# A nanobody against a DUF1722 domain-containing protein

The target is a DUF1722 domain-containing protein from Bacillales, or possibly one domain of it: MSRITSRKAVSKAAEAVWAANKYFVLACSQSAYRDIRYHLRPNERDVNAAFLRLKEIDRTYRGLPSADLPELSNALYHLLGYFKSDLLTEERQYLHTRVKEDPEEVLEKLETYTFEYDKTYLKSCRLWQRDRSFSLVPVGLKIEGELSEAYVWDWQGDYICDDNR

The starting binder is a nanobody (VHH) of 118 residues: QVQLVESGGGLVQPGGSLRLSCVASGFTFKDDTVNWFRQAPGKEREFVAGVYFKYDRRYYADSVKGRFTVSRDDAKNTVYLQMNSLKPEDTGVYYCKRSDNNDELILWGQGTQVTVSS

Computed backbone of the complex, before any changes:
Amino acid sequence: MSRITSRKAVSKAAEAVWAANKYFVLACSQSAYRDIRYHLRPNERDVNAAFLRLKEIDRTYRGLPSADLPELSNALYHLLGYFKSDLLTEERQYLHTRVKEDPEEVLEKLETYTFEYDKTYLKSCRLWQRDRSFSLVPVGLKIEGELSEAYVWDWQGDYICDDNR
Amino acid sequence: QVQLVESGGGLVQPGGSLRLSCVASGFTFKDDTVNWFRQAPGKEREFVAGVYFKYDRRYYADSVKGRFTVSRDDAKNTVYLQMNSLKPEDTGVYYCKRSDNNDELILWGQGTQVTVSS
């Protein structure tokens, strides 16, 4: 067990954590989504502030099935955009009409399309884990060679430490 | 050298079962996506089912849901497709496709023929 942290490794871990949680957060709270995205903006990243906000959202909403998240429609409309070049217009329009009527159907189809069309960015998306919650436990991040734990969660709510520099 | 080899196809009557295998050699499945596709003559290749190794997440096309099951045997570096309650419309060449975690290394198998006819 050891942790080796550089600014690059911390930034890479933060991007992976955000990529997997981005649409879960958007499905929970658009304001939280904007806050975290702002903290992770290029050249002025504040990973501690981003993870603090993410931890609040996780704690508040991780017990809800994805279909019950209060702003799920916003997340689903954004996710549909990833398939603009992959799906026929008819299929995209169909799913668009189903977002509010049967969000479970849309979630299931978008998950399947994610893997069918190899949408790498979306493969770890937390929304596909409708009956599970993820847990992020950032204990602290230091920059410039001090060790800190870089956290990568798994779908069962545990974190996985990244040894990669 | 690095390859996927499908096997287990054949001729079966409607209502029958087959189990397809996709064996990797030259590399080990880790955080990979392994998908099954099929292609009937004159038709486009269509997605059937798959597994995302990182989280053991399995997913199915609507046309096979409830009838087909994806599984894996990590010791044998193999992904299986169990096909039950087969229908004539399941006829085609079945391919497995592997993508690594970054989708930079994509690999297709050669295919195995499945024929469902009375």
């Amino acid at each position: 067990m050891s942790r080796i942290t550089s600014r690059k490794a911390v930034s890479k871990a933060a991007e992976a954590v955000w990529a997997a949680n981005k649409y879960f957060v958007l499905a929970c709270s658009q304001s939280a989504y904007r806050d975290i995205r702002y903290h992770l903006r290029p050249n002025e990243r504040d990973v501690n502030a981003a993870f603090l906000r993410l931890k609040e959202i996780d704690r508040t909403y991780r017990g809800l099935p994805s279909a019950d998240l209060p702003e799920l429609s916003n997340a689903l409309y954004h996710l549909l955009g990833y398939f603009k070049s992959d799906l026929l217009t008819e299929e995209r329009q169909y799913l668009h009409t189903r977002v509010k009527e049967d969000p479970e159907e849309v979630l299931e189809k978008l998950e399947t399309y994610t893997f069918e069309y190899d949408k790498t960015y979306l493969k770890s998306c937390r929304l596909w884990q409708r009956d599970r919650s993820f847990s992020l436990v950032p204990v602290g991040l230091k920059i410039e060679g001090e060790l800190s734990e870089a956290y990568v969660w798994d779908w069962q709510g545990d974190y996985i430490c990244d040894d990669n520099r | 050298q690095v390859q996927l080899v499908e096997s287990g196809g054949g001729l079966v009557q409607p209502g029958g079962s087959l189990r397809l295998s996709c064996v990797a050699s030259g590399f080990t499945f880790k955080d990979d996506t392994v998908n099954w596709f099929r292609q009937a003559p004159g038709k486009e290749r269509e997605f059937v089912a798959g597994v995302y190794f990182k989280y053991d997440r399995r997913y199915y096309a609507d046309s096979v849901k409830g009838r087909f099951t994806v599984s894996r045997d990590d010791a044998k570096n193999t992904v299986y497709l169990q096909m039950n309650s087969l229908k004539p419309e399941d006829t085609g060449v079945y391919y497995c496709k592997r993508s690594d975690n970054n989708d930079e290394l994509i690999l297709w198998g050669q295919g195995t023929q499945v024929t469902v006819s009375s």

The site is mostly helical. On the target, E108, K109, E111, T112 and E116 form a polar surface next to the aromatic ring of F115. D118 follows in a loop, then T120, K123 and W128 in helices, with S124, Q129, P138 and V139 in loops.

The nanobody meets the stretch from target E108 to E116 partly with its framework: binder F47 rests against T112 and E116, while binder D62 and K65 pair with K109 and E108, respectively. CDR1 and CDR2 gather around target F115 and K123, and CDR3 faces target D118. Numbering runs sequentially along each chain and follows no antibody scheme. Every structure and every effect on binding here is computed, not measured.

## CDR1 and CDR2 around target F115 and K123

The first trial puts Y59N into the binder's CDR2, and predicted affinity falls far below that of the starting design. The tyrosine lies against target F115, whereas the asparagine variant cannot be placed on the target with confidence. A short, polar amide is probably a poor substitute for a ring against phenylalanine.

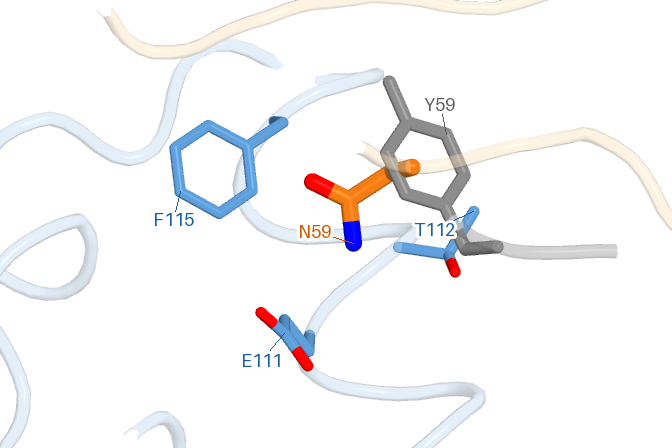
Binder Y59N, with the old side chain in gray, the new one in orange, and target E111, T112 and F115 in blue. These views use one predicted model apiece and draw its polar contacts as dashes; the text goes by what most predictions agree on, which may be fewer bonds.

N35V, in CDR1, is predicted to leave the binder holding the target much less tightly. The asparagine hydrogen-bonds to the backbone of target F115, and with valine no reliable complex emerges. Valine has no polar side-chain group to offer that backbone, which may account for the loss.

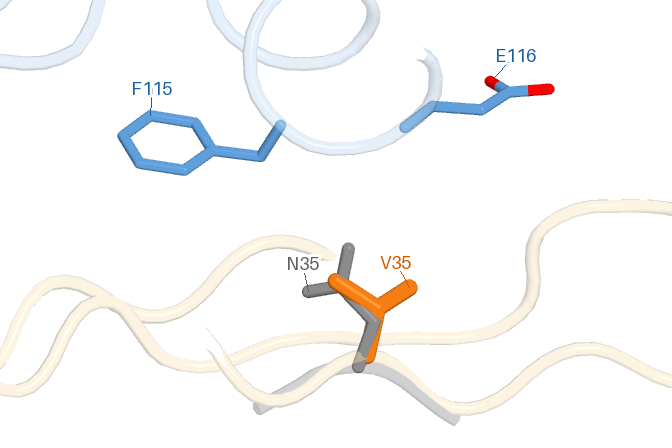
Binder N35V beside target F115 and E116.

Also within CDR1, the T33D substitution sharply decreases modelled affinity. The threonine makes a hydrogen bond to target K123, and the variant's binding mode is uncertain. Aspartate could in principle pair with that lysine, but target D118 is nearby, so a neutral hydroxyl may suit this mixed-charge patch better.

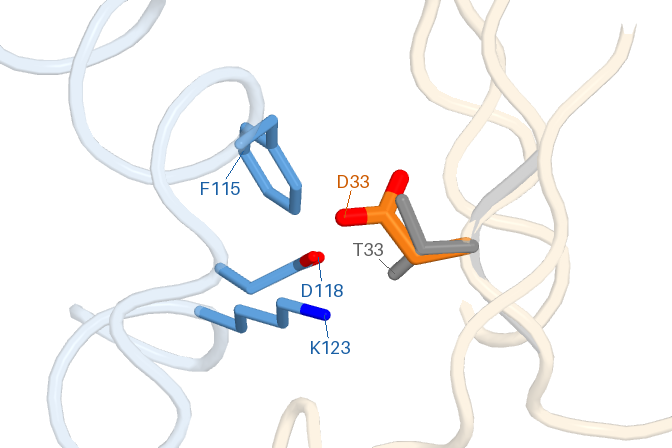
Binder T33D, laid onto the earlier design's pose, with target F115, D118 and K123.

## The acidic residues D118 and E111 of the target

The next trial puts S99D into CDR3, and computed affinity drops steeply. Serine hydrogen-bonds to target D118, while the aspartate variant finds no convincing arrangement. The likely cause is repulsion, since a hydrogen-bond donor becomes a carboxylate facing another carboxylate.

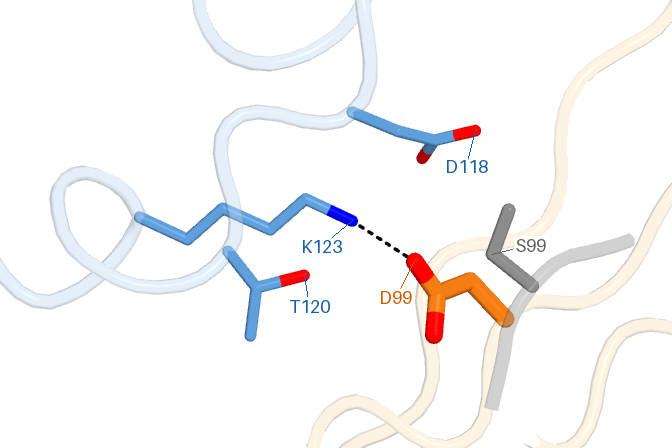
Binder S99D with target D118, T120 and K123.

R57Y, in CDR2, is expected to leave the binder far more weakly bound. The arginine forms a salt bridge with target E111 and leans on target W128. Tyrosine offers packing surface but no positive charge, which may be why this variant has no well-defined pose. The starting design remains the current lead.

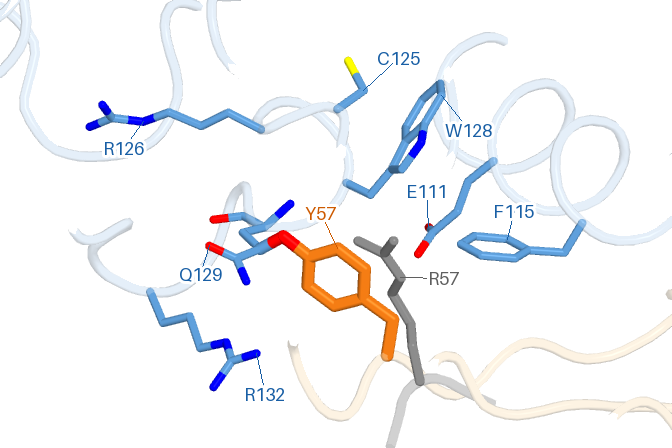
Binder R57Y among target E111, F115, W128, Q129 and R132.

## CDR2 beside target S124 and V139

Within CDR2, the Y55N substitution leaves predicted affinity about where it was. The tyrosine touches target S124, and asparagine makes no lasting contact. Elsewhere, binder Y59 gains a hydrogen bond to target E111, while binder F47 loses its packing against target T112. Either the ring contributes little in this design or the changes offset one another. The substitution is not kept.

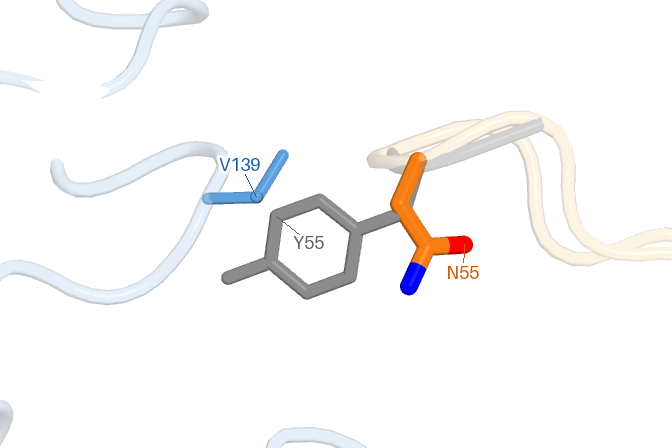
Binder Y55N near target V139, with the old binder laid onto the new pose.

With K54P next door, predicted affinity rises above that of the current lead. The lysine has no steady partner, but proline packs against target V139. Binder Y55 now also reaches V139, lying against it and hydrogen-bonding to its backbone, and binder N101 gains a hydrogen bond to target K123. Proline's nonpolar ring suits a valine, and its restricted backbone may hold CDR2 in a shape that presents the neighbouring tyrosine. The K54P design becomes the current lead.

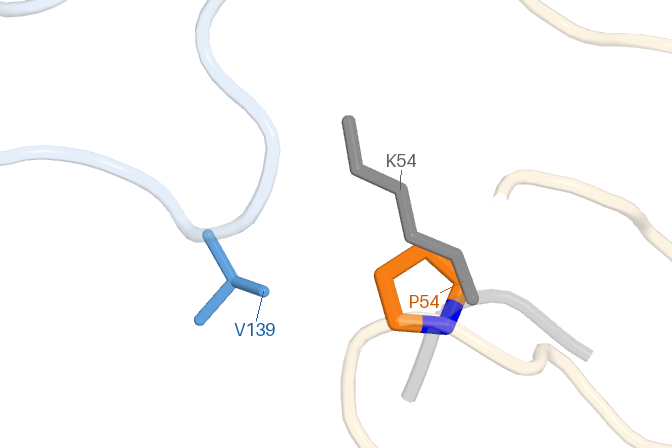
Binder K54P beside target V139.

## CDR2 across target E111, K123 and Q129

On this new background, R57L is predicted to leave the binder gripping much less tightly. Here the arginine pairs with target E111 and hydrogen-bonds to the backbone of target W128. A leucine side chain can do neither, which plausibly explains why the variant cannot be positioned reliably.

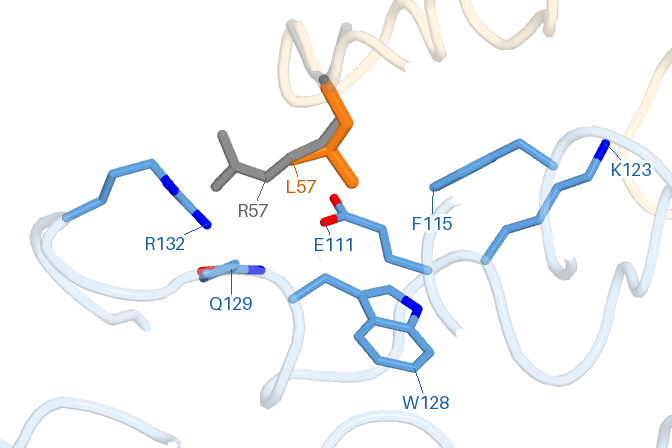
Binder R57L, laid onto the earlier design's pose, with target E111, F115, W128 and R132.

The binder's Y55F substitution greatly decreases computed affinity. In the current lead, the tyrosine packs against target S124, Q129 and V139, and hydrogen-bonds to Q129 and the V139 backbone. Phenylalanine still touches S124 and V139 but loses the hydrogen bonds and the Q129 packing, and new packing of binder R57 against target E111 does not compensate. Since only the hydroxyl is removed, its polar contacts seem to matter a great deal once P54 is present.

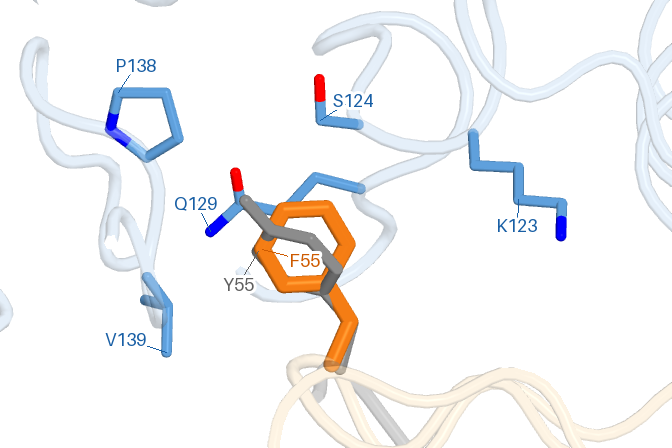
Binder Y55F with target S124, Q129, P138 and V139.

The following trial puts Y52Q into CDR2, and modelled affinity ends up far below that of the current lead. The tyrosine lies against target F115 and K123, and without it the complex is poorly defined. Flexible, polar glutamine presumably cannot supply the broad face that suits both a phenyl ring and the aliphatic stem of a lysine.

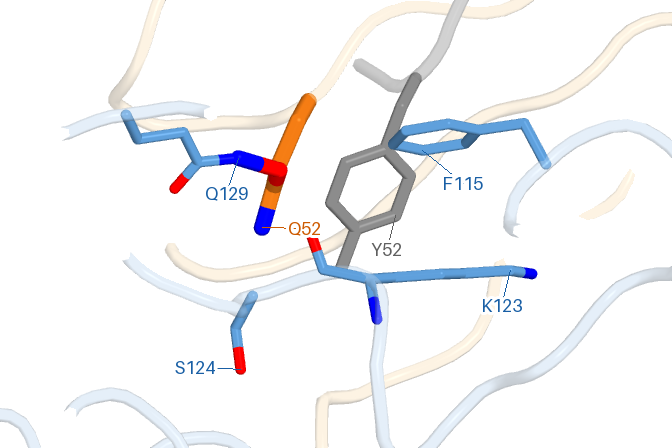
Binder Y52Q with target F115, K123, S124 and Q129.

## CDR3 opposite target D118

S99T is expected to leave the binder holding on about as tightly as before. Threonine preserves the hydrogen bond to target D118 and adds packing against it. Other contacts appear too: the backbone of binder Y55 hydrogen-bonds to target R132, binder R57 pairs with target D131, and binder E104 touches target T120. These additions bring no clear gain, so the retained hydroxyl may be what counts. The current lead keeps its serine.

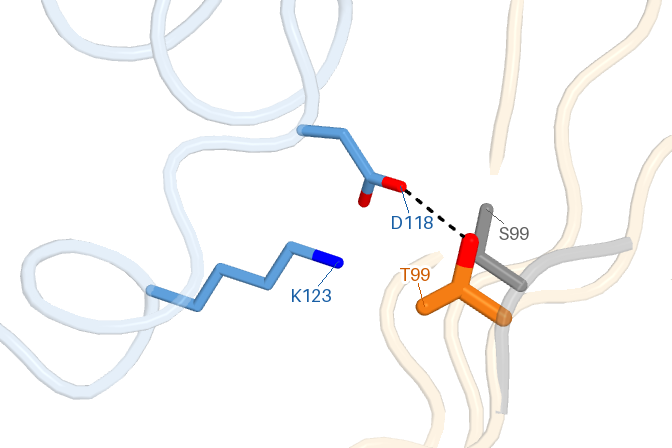
Binder S99T beside target D118 and K123.

At the same position, the S99E substitution severely decreases predicted affinity. The hydroxyl that bonds to target D118 is gone, and no trustworthy pose results. Glutamate fares like aspartate despite its longer reach, which suggests that negative charge is the problem.

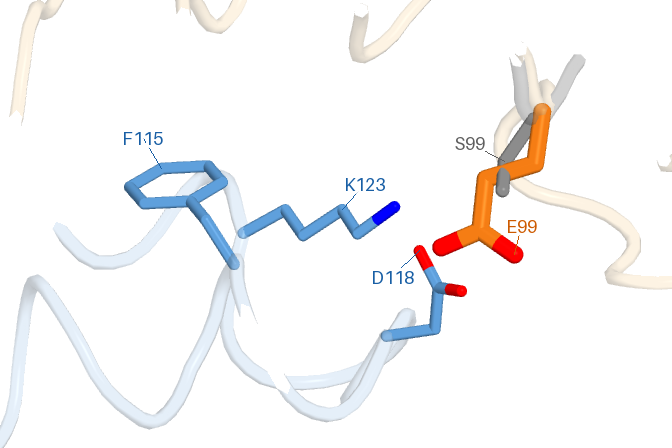
Binder S99E, laid onto the earlier design's pose, with target F115, D118 and K123.

## The CDR2 face from target E111 to V139

With Y59I on the binder, computed affinity is lower than that of the current lead. Where tyrosine packs against target F115, isoleucine touches E111 and T112 as well, but binder Y55 loses its hydrogen bond to the target V139 backbone. A branched hydrophobic residue seems to stand in partly for the ring, perhaps at the cost of shifting the rest of CDR2.

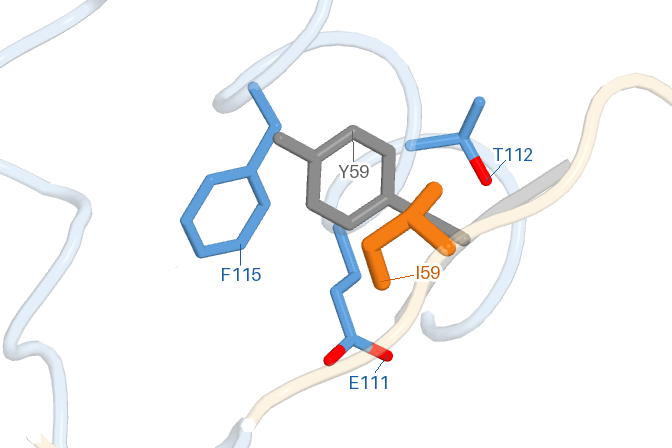
Binder Y59I with target E111, T112 and F115.

R57Y, now tried alongside P54, is predicted to leave binding much weaker. It removes the guanidinium group that engages target E111, along with the arginine's bond to the target W128 backbone, and the variant's placement is again doubtful. Neither an aromatic nor an aliphatic replacement serves, pointing to arginine's charge and reach.

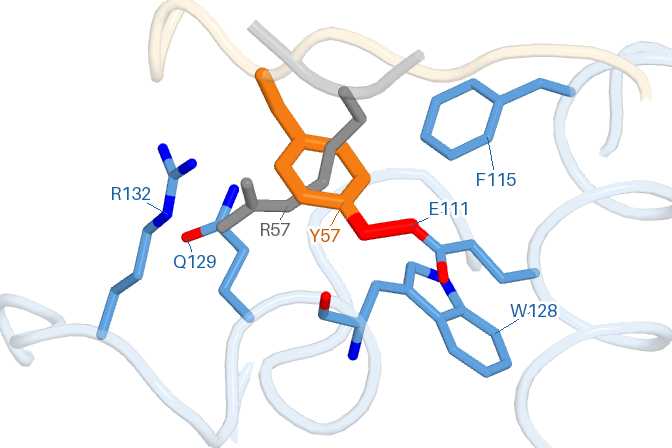
Binder R57Y with target E111, F115, W128, Q129 and R132.

Within CDR2, the Y52A substitution cuts modelled affinity heavily. A methyl group replaces the ring that covers target F115 and K123, and the binder has no settled orientation. Taken with glutamine, this suggests that the position needs a large packing surface.

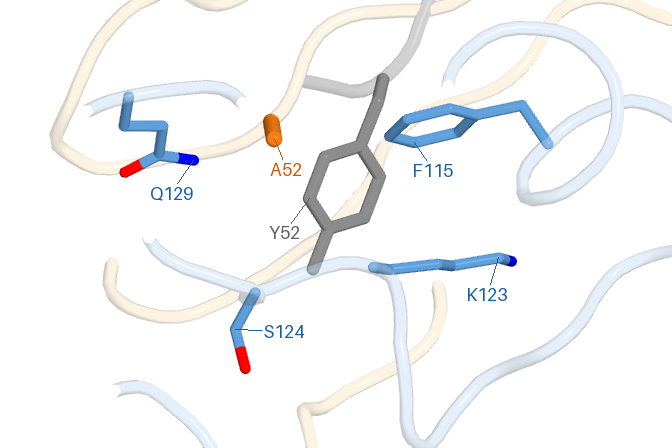
Binder Y52A with target F115, K123, S124 and Q129.

Another trial puts Y55G on the binder, and predicted affinity falls far short of the current lead's. Glycine has no side chain to meet target S124, Q129 or V139, and no dependable complex is found. It may also loosen the loop, although the phenylalanine result suggests that losing the hydroxyl is costly enough by itself.

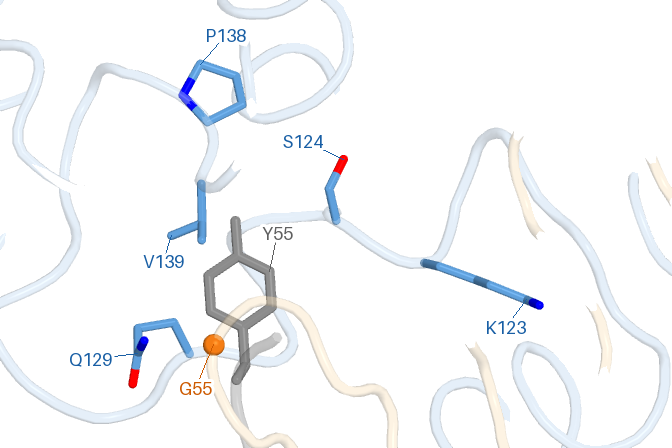
Binder Y55G with target S124, Q129, P138 and V139.

Y59W is expected to leave the binder attached much less tightly. Tyrosine's contact with target F115 gives way to an arrangement too uncertain to interpret. Tryptophan is aromatic but may be too bulky here. With asparagine and isoleucine also losing ground, the position appears to favor tyrosine's particular size and shape.

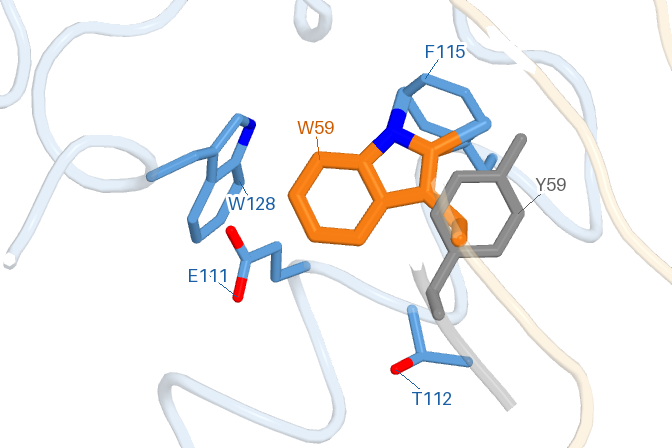
Binder Y59W with target E111, T112, F115 and W128.

## CDR3 beside target D118 and T120

Within CDR3, the D103G substitution increases predicted affinity. In the starting design this aspartate bonds to target T120 and K123 while sitting close to the like charge of target D118, but in the current lead it has no steady contact. Glycine only grazes D118 and T120, and binder N101 loses its hydrogen bond to target K123, so the contacts do not explain the gain. Removing a negative charge near D118, or freeing the loop backbone, could be responsible. The substitution is kept.

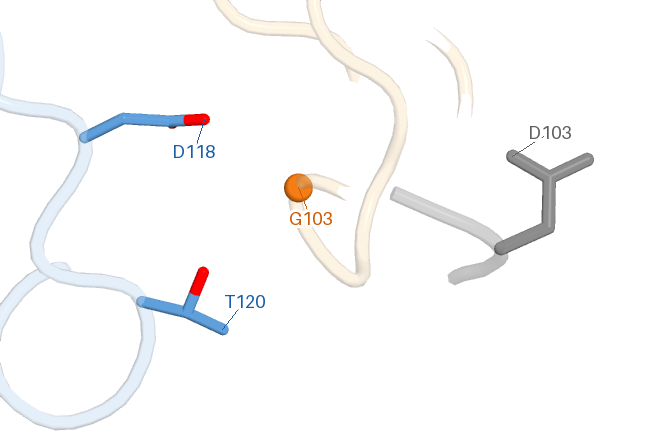
Binder D103G near target D118 and T120, with the old binder laid onto the new pose.

## The whole interface

The best design overall carries K54P and D103G: QVQLVESGGGLVQPGGSLRLSCVASGFTFKDDTVNWFRQAPGKEREFVAGVYFPYDRRYYADSVKGRFTVSRDDAKNTVYLQMNSLKPEDTGVYYCKRSDNNGELILWGQGTQVTVSS

It is predicted to bind far better than the starting nanobody, though confidence in its modelled interface is only moderate.

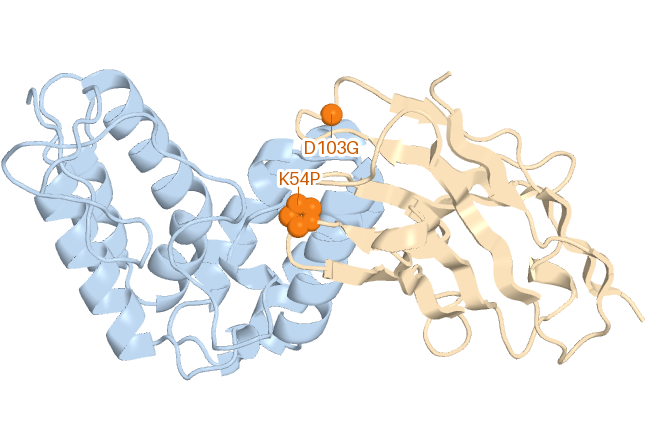
The final complex, with the target in pale blue, the binder in pale orange, and the changes K54P and D103G as orange spheres.

The predictions favor a binder that covers target F115 with tyrosines at positions 52 and 59 and places small, neutral hydrogen-bonding residues nearby: binder T33 for target K123, N35 for the target F115 backbone, and serine or threonine at 99 for target D118. Toward target V139, they favor proline at binder position 54 together with tyrosine at 55, hydroxyl included.

Arginine is preferred at binder position 57, probably for its charge near target E111, although that salt bridge is not among the final model's steady contacts. The framework contacts of binder F47, D62 and K65 persist, but no trial tests them.

The predictions argue against acidic side chains near target D118, at binder positions 33, 99 and 103, and against replacing the contacting tyrosines or removing the polar groups of binder N35 and R57. Extra contacts alone are no guarantee of better predicted binding. Both gains come from changing a charged binder residue that has no steady partner at the time, while keeping the side chains that already fit the target.